Interviewer: The target is 50S ribosomal protein L7ae from Lachnospiraceae: MRIRKLKSMLGIAAKAGKVESGGFCSENCIKSGKAFLVICAENASDRTKKTFKDMCAFRNVTYREVFDKDTLGHVIGKEERTSVAVKDEKIAAVILSLIDVQ

The starting antibody Fv, numbered sequentially along each chain, is: VH: QVQLLESGAVLARPGTSVKISCKASGFPLTAKGFHWVKQRPGQGLEWIGGNDPSDGEIMYDPKFQGRVTITADTSTSTVFMELSSLRSEDTAVYYCARRAILQLRYWGQGTLVTVSS VL: DIQMTQSPSSLSASVGDRVTITCKASQDISNYLSWYQQKPEKAPKSLIYYGNALQDGVPSRFSGSGSGTDYTLTISSLQPEDFATYYCLQFSKNTLTFGGGTKVEIK

This is the structural model for those sequences.
Amino acid sequence: MRIRKLKSMLGIAAKAGKVESGGFCSENCIKSGKAFLVICAENASDRTKKTFKDMCAFRNVTYREVFDKDTLGHVIGKEERTSVAVKDEKIAAVILSLIDVQ
Amino acid sequence: QVQLLESGAVLARPGTSVKISCKASGFPLTAKGFHWVKQRPGQGLEWIGGNDPSDGEIMYDPKFQGRVTITADTSTSTVFMELSSLRSEDTAVYYCARRAILQLRYWGQGTLVTVSS
Amino acid sequence: DIQMTQSPSSLSASVGDRVTITCKASQDISNYLSWYQQKPEKAPKSLIYYGNALQDGVPSRFSGSGSGTDYTLTISSLQPEDFATYYCLQFSKNTLTFGGGTKVEIK
Repeated sequence: MRIRKLKSMLGIAAKAGKVESGGFCSENCIKSGKAFLVICAENASDRTKKTFKDMCAFRNVTYREVFDKDTLGHVIGKEERTSVAVKDEKIAAVILSLIDVQ
Repeated sequence: QVQLLESGAVLARPGTSVKISCKASGFPLTAKGFHWVKQRPGQGLEWIGGNDPSDGEIMYDPKFQGRVTITADTSTSTVFMELSSLRSEDTAVYYCARRAILQLRYWGQGTLVTVSS
Repeated sequence: DIQMTQSPSSLSASVGDRVTITCKASQDISNYLSWYQQKPEKAPKSLIYYGNALQDGVPSRFSGSGSGTDYTLTISSLQPEDFATYYCLQFSKNTLTFGGGTKVEIK
């Protein structure tokens, strides 16, 4: 995982208006078909993780768990955040590649 | 488990039309992220058309523009491709594919269309 | 309209060989490129997306590299199950373009 570039890219995505964050907004993004990638905080509750994972699987949205809530919120210029939904395919591809490449 | 099941093989005469289907199972179909790909016997893959995942607008390769219509029925989780004015060079396997993040992630088994007089 | 030139069109190799396949785009595609493997009478299988990201379940002997207009698929040590035809696909424009394909055959 390329952490520094990942944090930077999430910040760029947020500034471009290409993310939704928080449980309600992320869920709406998934259900409306706008989400391409959902990131849930690693320290979110097991119930929250299962909810997002199942919802993403049902909608064919890519799901990952990265960072704690404080970090996930901070990199997008927000307070603590449990989840982030990326609503741009090209940005999601960059972010996902930074998560998965070793 | 995501599966794409295409309709059965078709034998058609030149000048007619064919409509083939691709049914998604294991998840609800969204209007986004579906593409059709042609492969003539012994030849490479050729993109026919598909929808833009951002707005659902359907785009076609110019060489198929005017002869191909791609439609979707979200209530039945089915995507269709209709090819008109069939010619011998339309003899091919036609794949449906589901787009995930900048890749054709899931593929149907292919539908053989044979055009003969 | 983006053209994709894939080379070679075919190659012969032995098990254990390092295999390199290239795709060249007519303009910068910014890593918006994926690679596929196809065996006879089967649907294609996704290997790599975004130029270099390995798809789940794909062996680590496969890798993607490149940038701009020039992209490469590498198989570090060819295995018997890797004899297949390989395709690149560009996603930089609304119309998608496959490369012409590379058939990898037993020497």

Every structure and binding effect discussed here is predicted rather than measured.

The first candidate changes heavy F to V at position 27 and light Y to D at position 49. Heavy F27 grazes target F58, while framework residue light Y49 rests against target L96 and hydrogen-bonds to D100. What happens?

Designer: The predicted loss is large, and no reliable complex emerges. Aspartate may be repelled by target D100, though either mutation could be responsible.

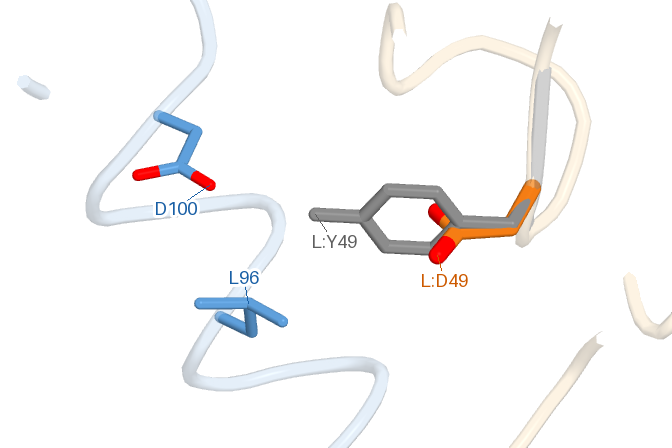
Light Y to D at position 49, overlaid on the reference pose near target L96 and D100, with the old side chain gray, the new orange and target residues blue. The close-ups each come from a single predicted structure, whose polar contacts are dashed; the text counts only contacts that most of the models share.

Interviewer: What about heavy I to W at position 101 with light Y to W at position 50? The isoleucine, in CDR-H3, touches target F36, A92 and A93; the tyrosine meets A93, V94 and S97.

Designer: Computed binding goes down sharply, and the binding position becomes uncertain. Two tryptophans may be too bulky against that target helix.

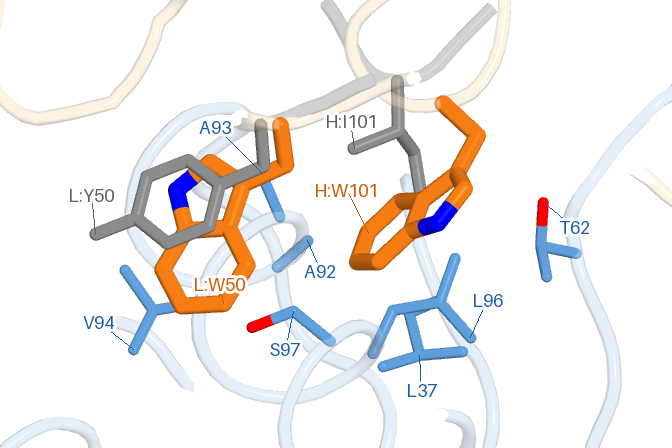
Heavy I to W at position 101 and light Y to W at position 50, overlaid on the reference pose around target A92, A93 and V94.

Interviewer: Next come heavy R to L at position 98 and light S to Q at position 92. The arginine lies against target N60, and the serine brushes K90.

Designer: The pair is predicted to be harmless, with no clear benefit. Both contacts persist, and heavy K32 gains a hydrogen bond to the backbone of target A35. The arginine's charge seems dispensable here.

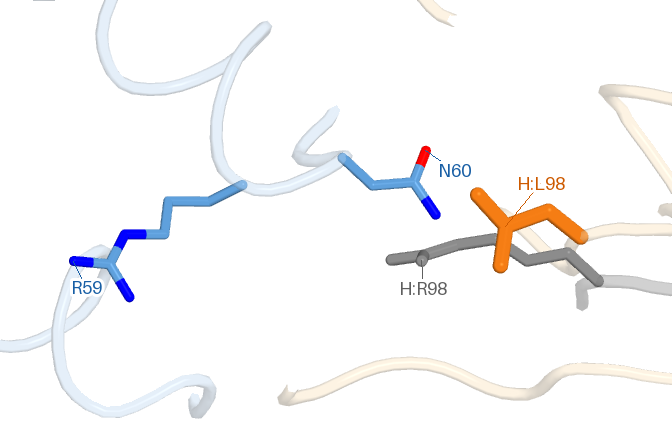
Heavy R to L at position 98, with target R59 and N60.

Interviewer: Suppose heavy I becomes Y at position 101, by target F36, A92 and A93, and light Y becomes F at position 49, by L96 and D100?

Designer: That candidate is predicted to bind far worse, with no dependable pose. Another aromatic ring may crowd the isoleucine's site, and phenylalanine lacks the hydroxyl that reaches target D100.

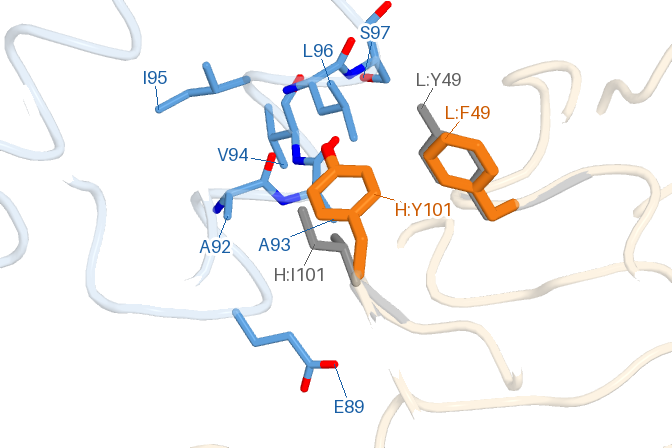
Heavy I to Y at position 101 and light Y to F at position 49, overlaid on the reference pose near target A92, A93 and L96.

Interviewer: Take light Y to F at position 32 and light Y to R at position 49. The first tyrosine leans on target K90, the second on L96 and D100.

Designer: Predicted binding is stronger, so this becomes the reference. Light F32 keeps the K90 contact. Light R49 still covers target L96 and forms a salt bridge with D100, which may offset sitting near positively charged R64. Neither mutation can take sole credit.

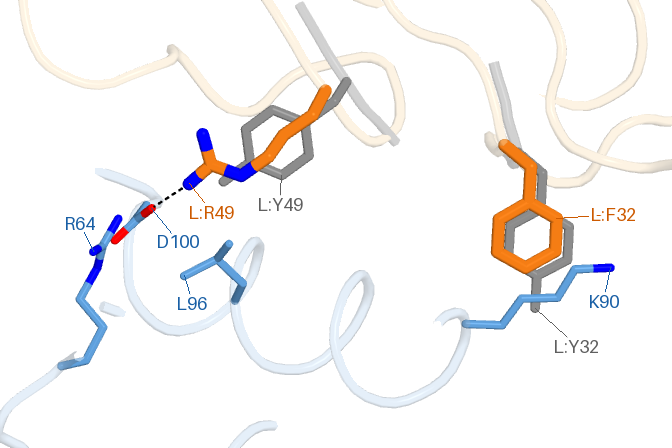
Light Y to R at position 49 and Y to F at position 32, with target R64, K90, L96 and D100.

Interviewer: How do heavy S to Q at position 54 and heavy A to I at position 100 fare? The serine, in CDR-H2, has no stable contact; the alanine skims target N60 and E89.

Designer: They bring a large predicted gain, and both are carried forward. Heavy Q54 lies against target F36 and hydrogen-bonds to the backbone of K87 and E89, while heavy I100 only grazes N60 and T62. Target N60 also gains packing from heavy F27 and a hydrogen bond from heavy R98. Glutamine's longer reach is a plausible cause, though it isn't tested alone.

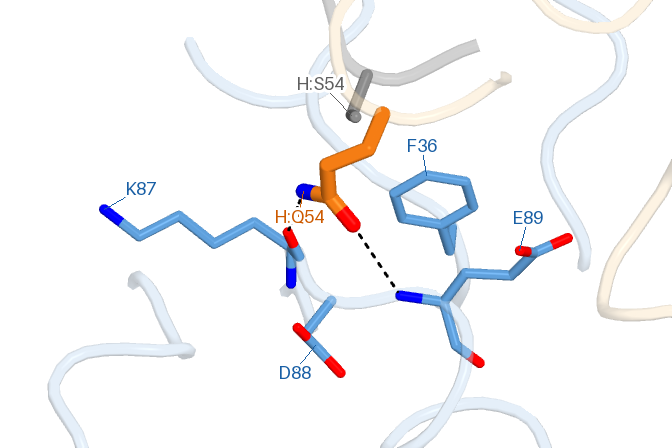
Heavy S to Q at position 54, with target F36, K87, D88 and E89.

Interviewer: Now heavy I goes to N at position 101, and light Y to F at position 50. In this reference, the isoleucine contacts target F36, T62, A92 and A93, and the tyrosine V94 and S97.

Designer: Predicted binding is much weaker. Light F50 keeps its contacts. Heavy N101 touches target L96 and hydrogen-bonds to T62 and the F36 backbone, but leaves both alanines, and heavy R98 loses its bond to N60. Polar bonds probably compensate poorly for hydrophobic packing here.

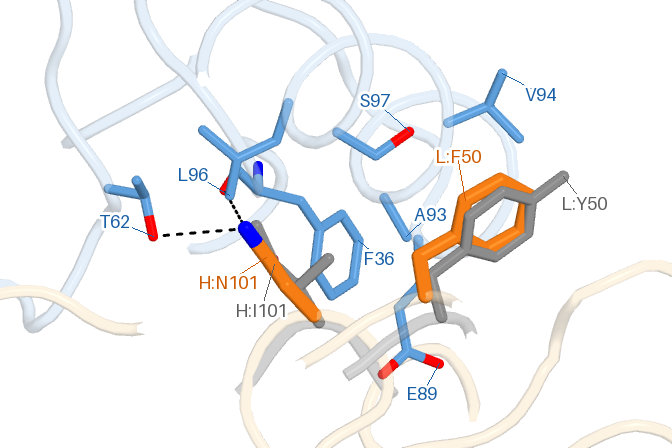
Heavy I to N at position 101 and light Y to F at position 50, with target F36, T62, V94 and S97.

Interviewer: And heavy L to Y at position 102 with heavy Y to T at position 106? The leucine sits against target E89, K90 and A93, its backbone hydrogen-bonded to E89. The tyrosine brushes N60.

Designer: Computed binding drops steeply. Heavy Y102 retains the leucine's contacts, and heavy T106 hydrogen-bonds to target N60. However, heavy F27 and R98 lose their hold on N60, and heavy I101 leaves T62. The mutations may unsettle their neighbors.

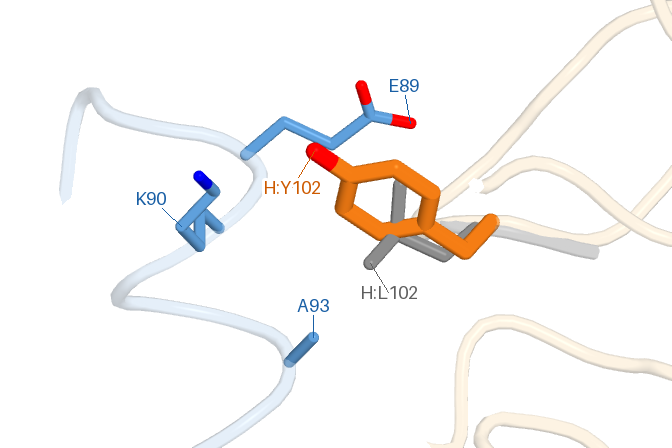
Heavy L to Y at position 102, with target E89, K90 and A93.

Interviewer: Another candidate has heavy R to H at position 98, which hydrogen-bonds to target N60, and heavy L to E at position 102, against E89, K90 and A93.

Designer: This is predicted to be very harmful. Heavy H98 scarcely reaches target N60. Heavy E102 forms a salt bridge with K90 but sits near negative E89, while heavy R99 ends up close to positive K90. Repulsion and the lost hydrogen bond may outweigh the new pairing.

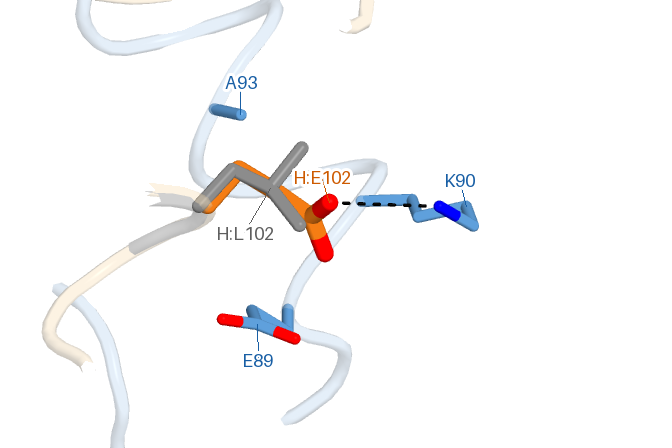
Heavy L to E at position 102, with target E89, K90 and A93.

Interviewer: What follows from heavy G to P at position 26 and light R back to Y at position 49? The glycine skims target F58; the arginine contacts L96 and D100, near R64.

Designer: Computed binding is about level, so the reference stands. Heavy P26 makes no lasting contact, and heavy F27 and R98 disengage from target N60. Light Y49 again meets L96 and hydrogen-bonds to D100, suggesting that tyrosine and arginine both suit this spot.

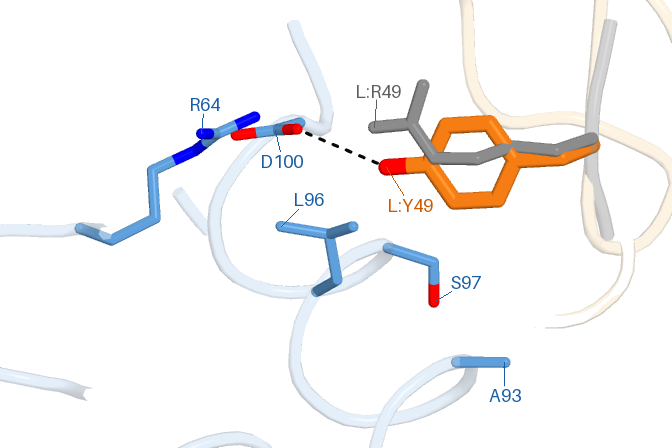
Light R to Y at position 49, with target R64, L96 and D100.

Interviewer: Consider heavy P to Y at position 28 and light S to N at position 92. The proline, in CDR-H1, rests on target F58, and the serine now has a backbone hydrogen bond with K90.

Designer: This candidate is predicted to bind better and becomes the reference. Heavy Y28 lies against target F58 and R59 and forms a backbone-to-backbone hydrogen bond with F58, perhaps because tyrosine has the amide hydrogen proline lacks. Heavy I100 settles against N60, and light N92 keeps the K90 bond.

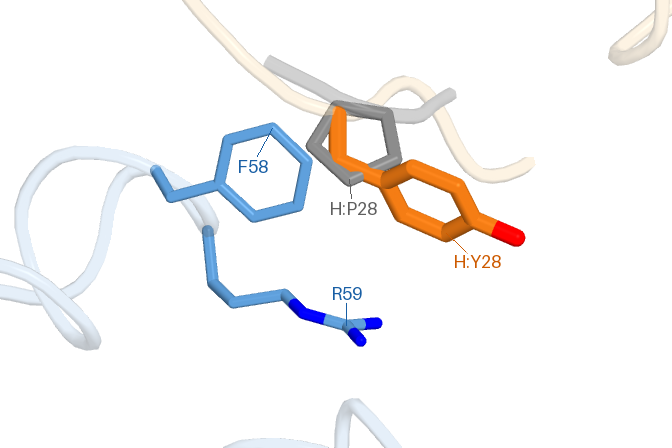
Heavy P to Y at position 28, with target F58 and R59.

Interviewer: Then heavy Y to E at position 28, beside target F58 and R59, with heavy I to T at position 101, against F36, T62, A92 and A93?

Designer: The result is a large predicted loss. Heavy E28 keeps its F58 contacts and forms a salt bridge with target R59. Heavy T101 touches A92, A93 and L96, but trades packing on F36 and T62 for a hydrogen bond to the F36 backbone. As with asparagine, polarity may be costly there, although the missing tyrosine ring could also matter.

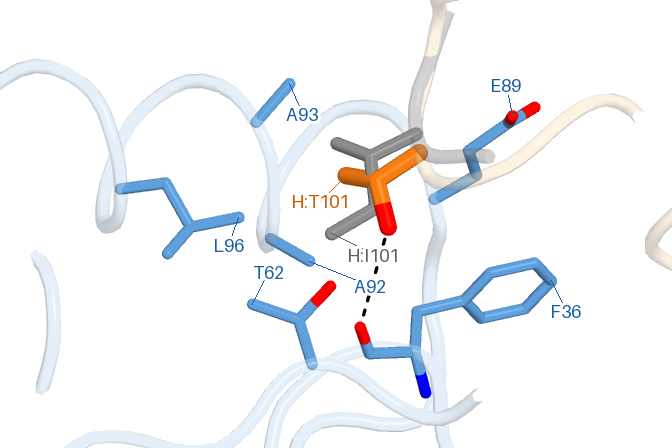
Heavy I to T at position 101, with target F36, T62, A92, A93 and L96.

Interviewer: What if heavy I becomes V at position 101, on that same patch, and light N returns to S at position 92, bonded to target K90?

Designer: Predicted binding is essentially unchanged, and the reference stays. Heavy V101 loses target T62 but holds F36, A92 and A93. Valine resembles threonine in shape, so nonpolar character probably matters. Light S92 keeps the backbone bond, hinting that heavy Y28 supplies the earlier predicted gain.

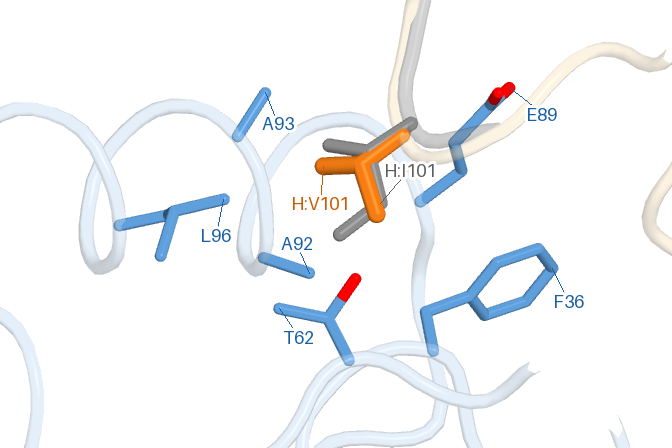
Heavy I to V at position 101, with target F36, T62, A92 and A93.

Interviewer: Next are heavy P to S at position 53 and heavy R to Y at position 99. The proline touches target F36, and the arginine forms a salt bridge with E89.

Designer: Computed binding falls a long way, leaving no trustworthy pose. Losing the charge pair or loosening CDR-H2 could each explain it.

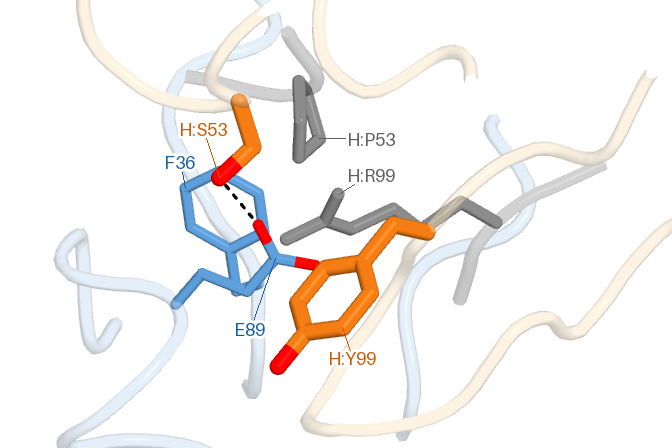
Heavy P to S at position 53 and R to Y at position 99, with target F36 and E89.

Interviewer: How about heavy F to N at position 27, against target N60, and light R to M at position 49, by L96, D100 and R64?

Designer: The pair is predicted to be harmful. Light M49 touches target A93 and L96 but gives up the D100 salt bridge. Heavy N27 shifts to F58, heavy Y28 loses its backbone bond, and heavy R98 and I100 let go of N60. Either disruption could contribute.

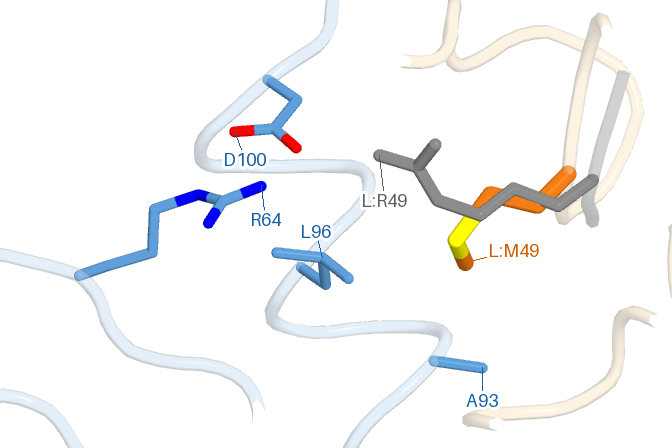
Light R to M at position 49, with target R64, A93, L96 and D100.

Interviewer: Which design comes out best?

Designer: The eleventh candidate, predicted to bind far better than the start, with a confidently modelled interface. It carries heavy Y28, Q54 and I100, and light F32, R49 and N92: VH: QVQLLESGAVLARPGTSVKISCKASGFYLTAKGFHWVKQRPGQGLEWIGGNDPQDGEIMYDPKFQGRVTITADTSTSTVFMELSSLRSEDTAVYYCARRIILQLRYWGQGTLVTVSS VL: DIQMTQSPSSLSASVGDRVTITCKASQDISNFLSWYQQKPEKAPKSLIRYGNALQDGVPSRFSGSGSGTDYTLTISSLQPEDFATYYCLQFNKNTLTFGGGTKVEIK

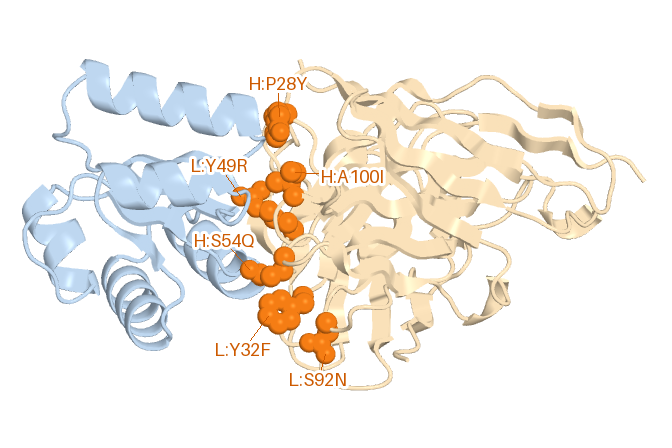
The final complex, target pale blue and binder pale orange, with side chains that differ from the start as orange spheres.

Interviewer: What does this target want from a binder?

Designer: The predictions favor a compact, nonpolar isoleucine or valine at heavy 101, against target F36, A92 and A93. Beside it, they favor heavy L102 on the E89 to A93 helix and heavy R99 paired with E89. Heavy P53 and Q54 cover target F36, with glutamine also bonding to the nearby backbone, while aromatic heavy F27 and Y28 engage F58 through N60. Light 49 suits arginine or tyrosine, which can both cover L96 and bond to D100, and light F32 and Y50 line the same helix.

They disfavor aromatic or polar side chains at heavy 101, tyrosine or glutamate at heavy 102, and light 49 residues that cannot partner D100. Because mutations come in pairs, these individual preferences remain inferences.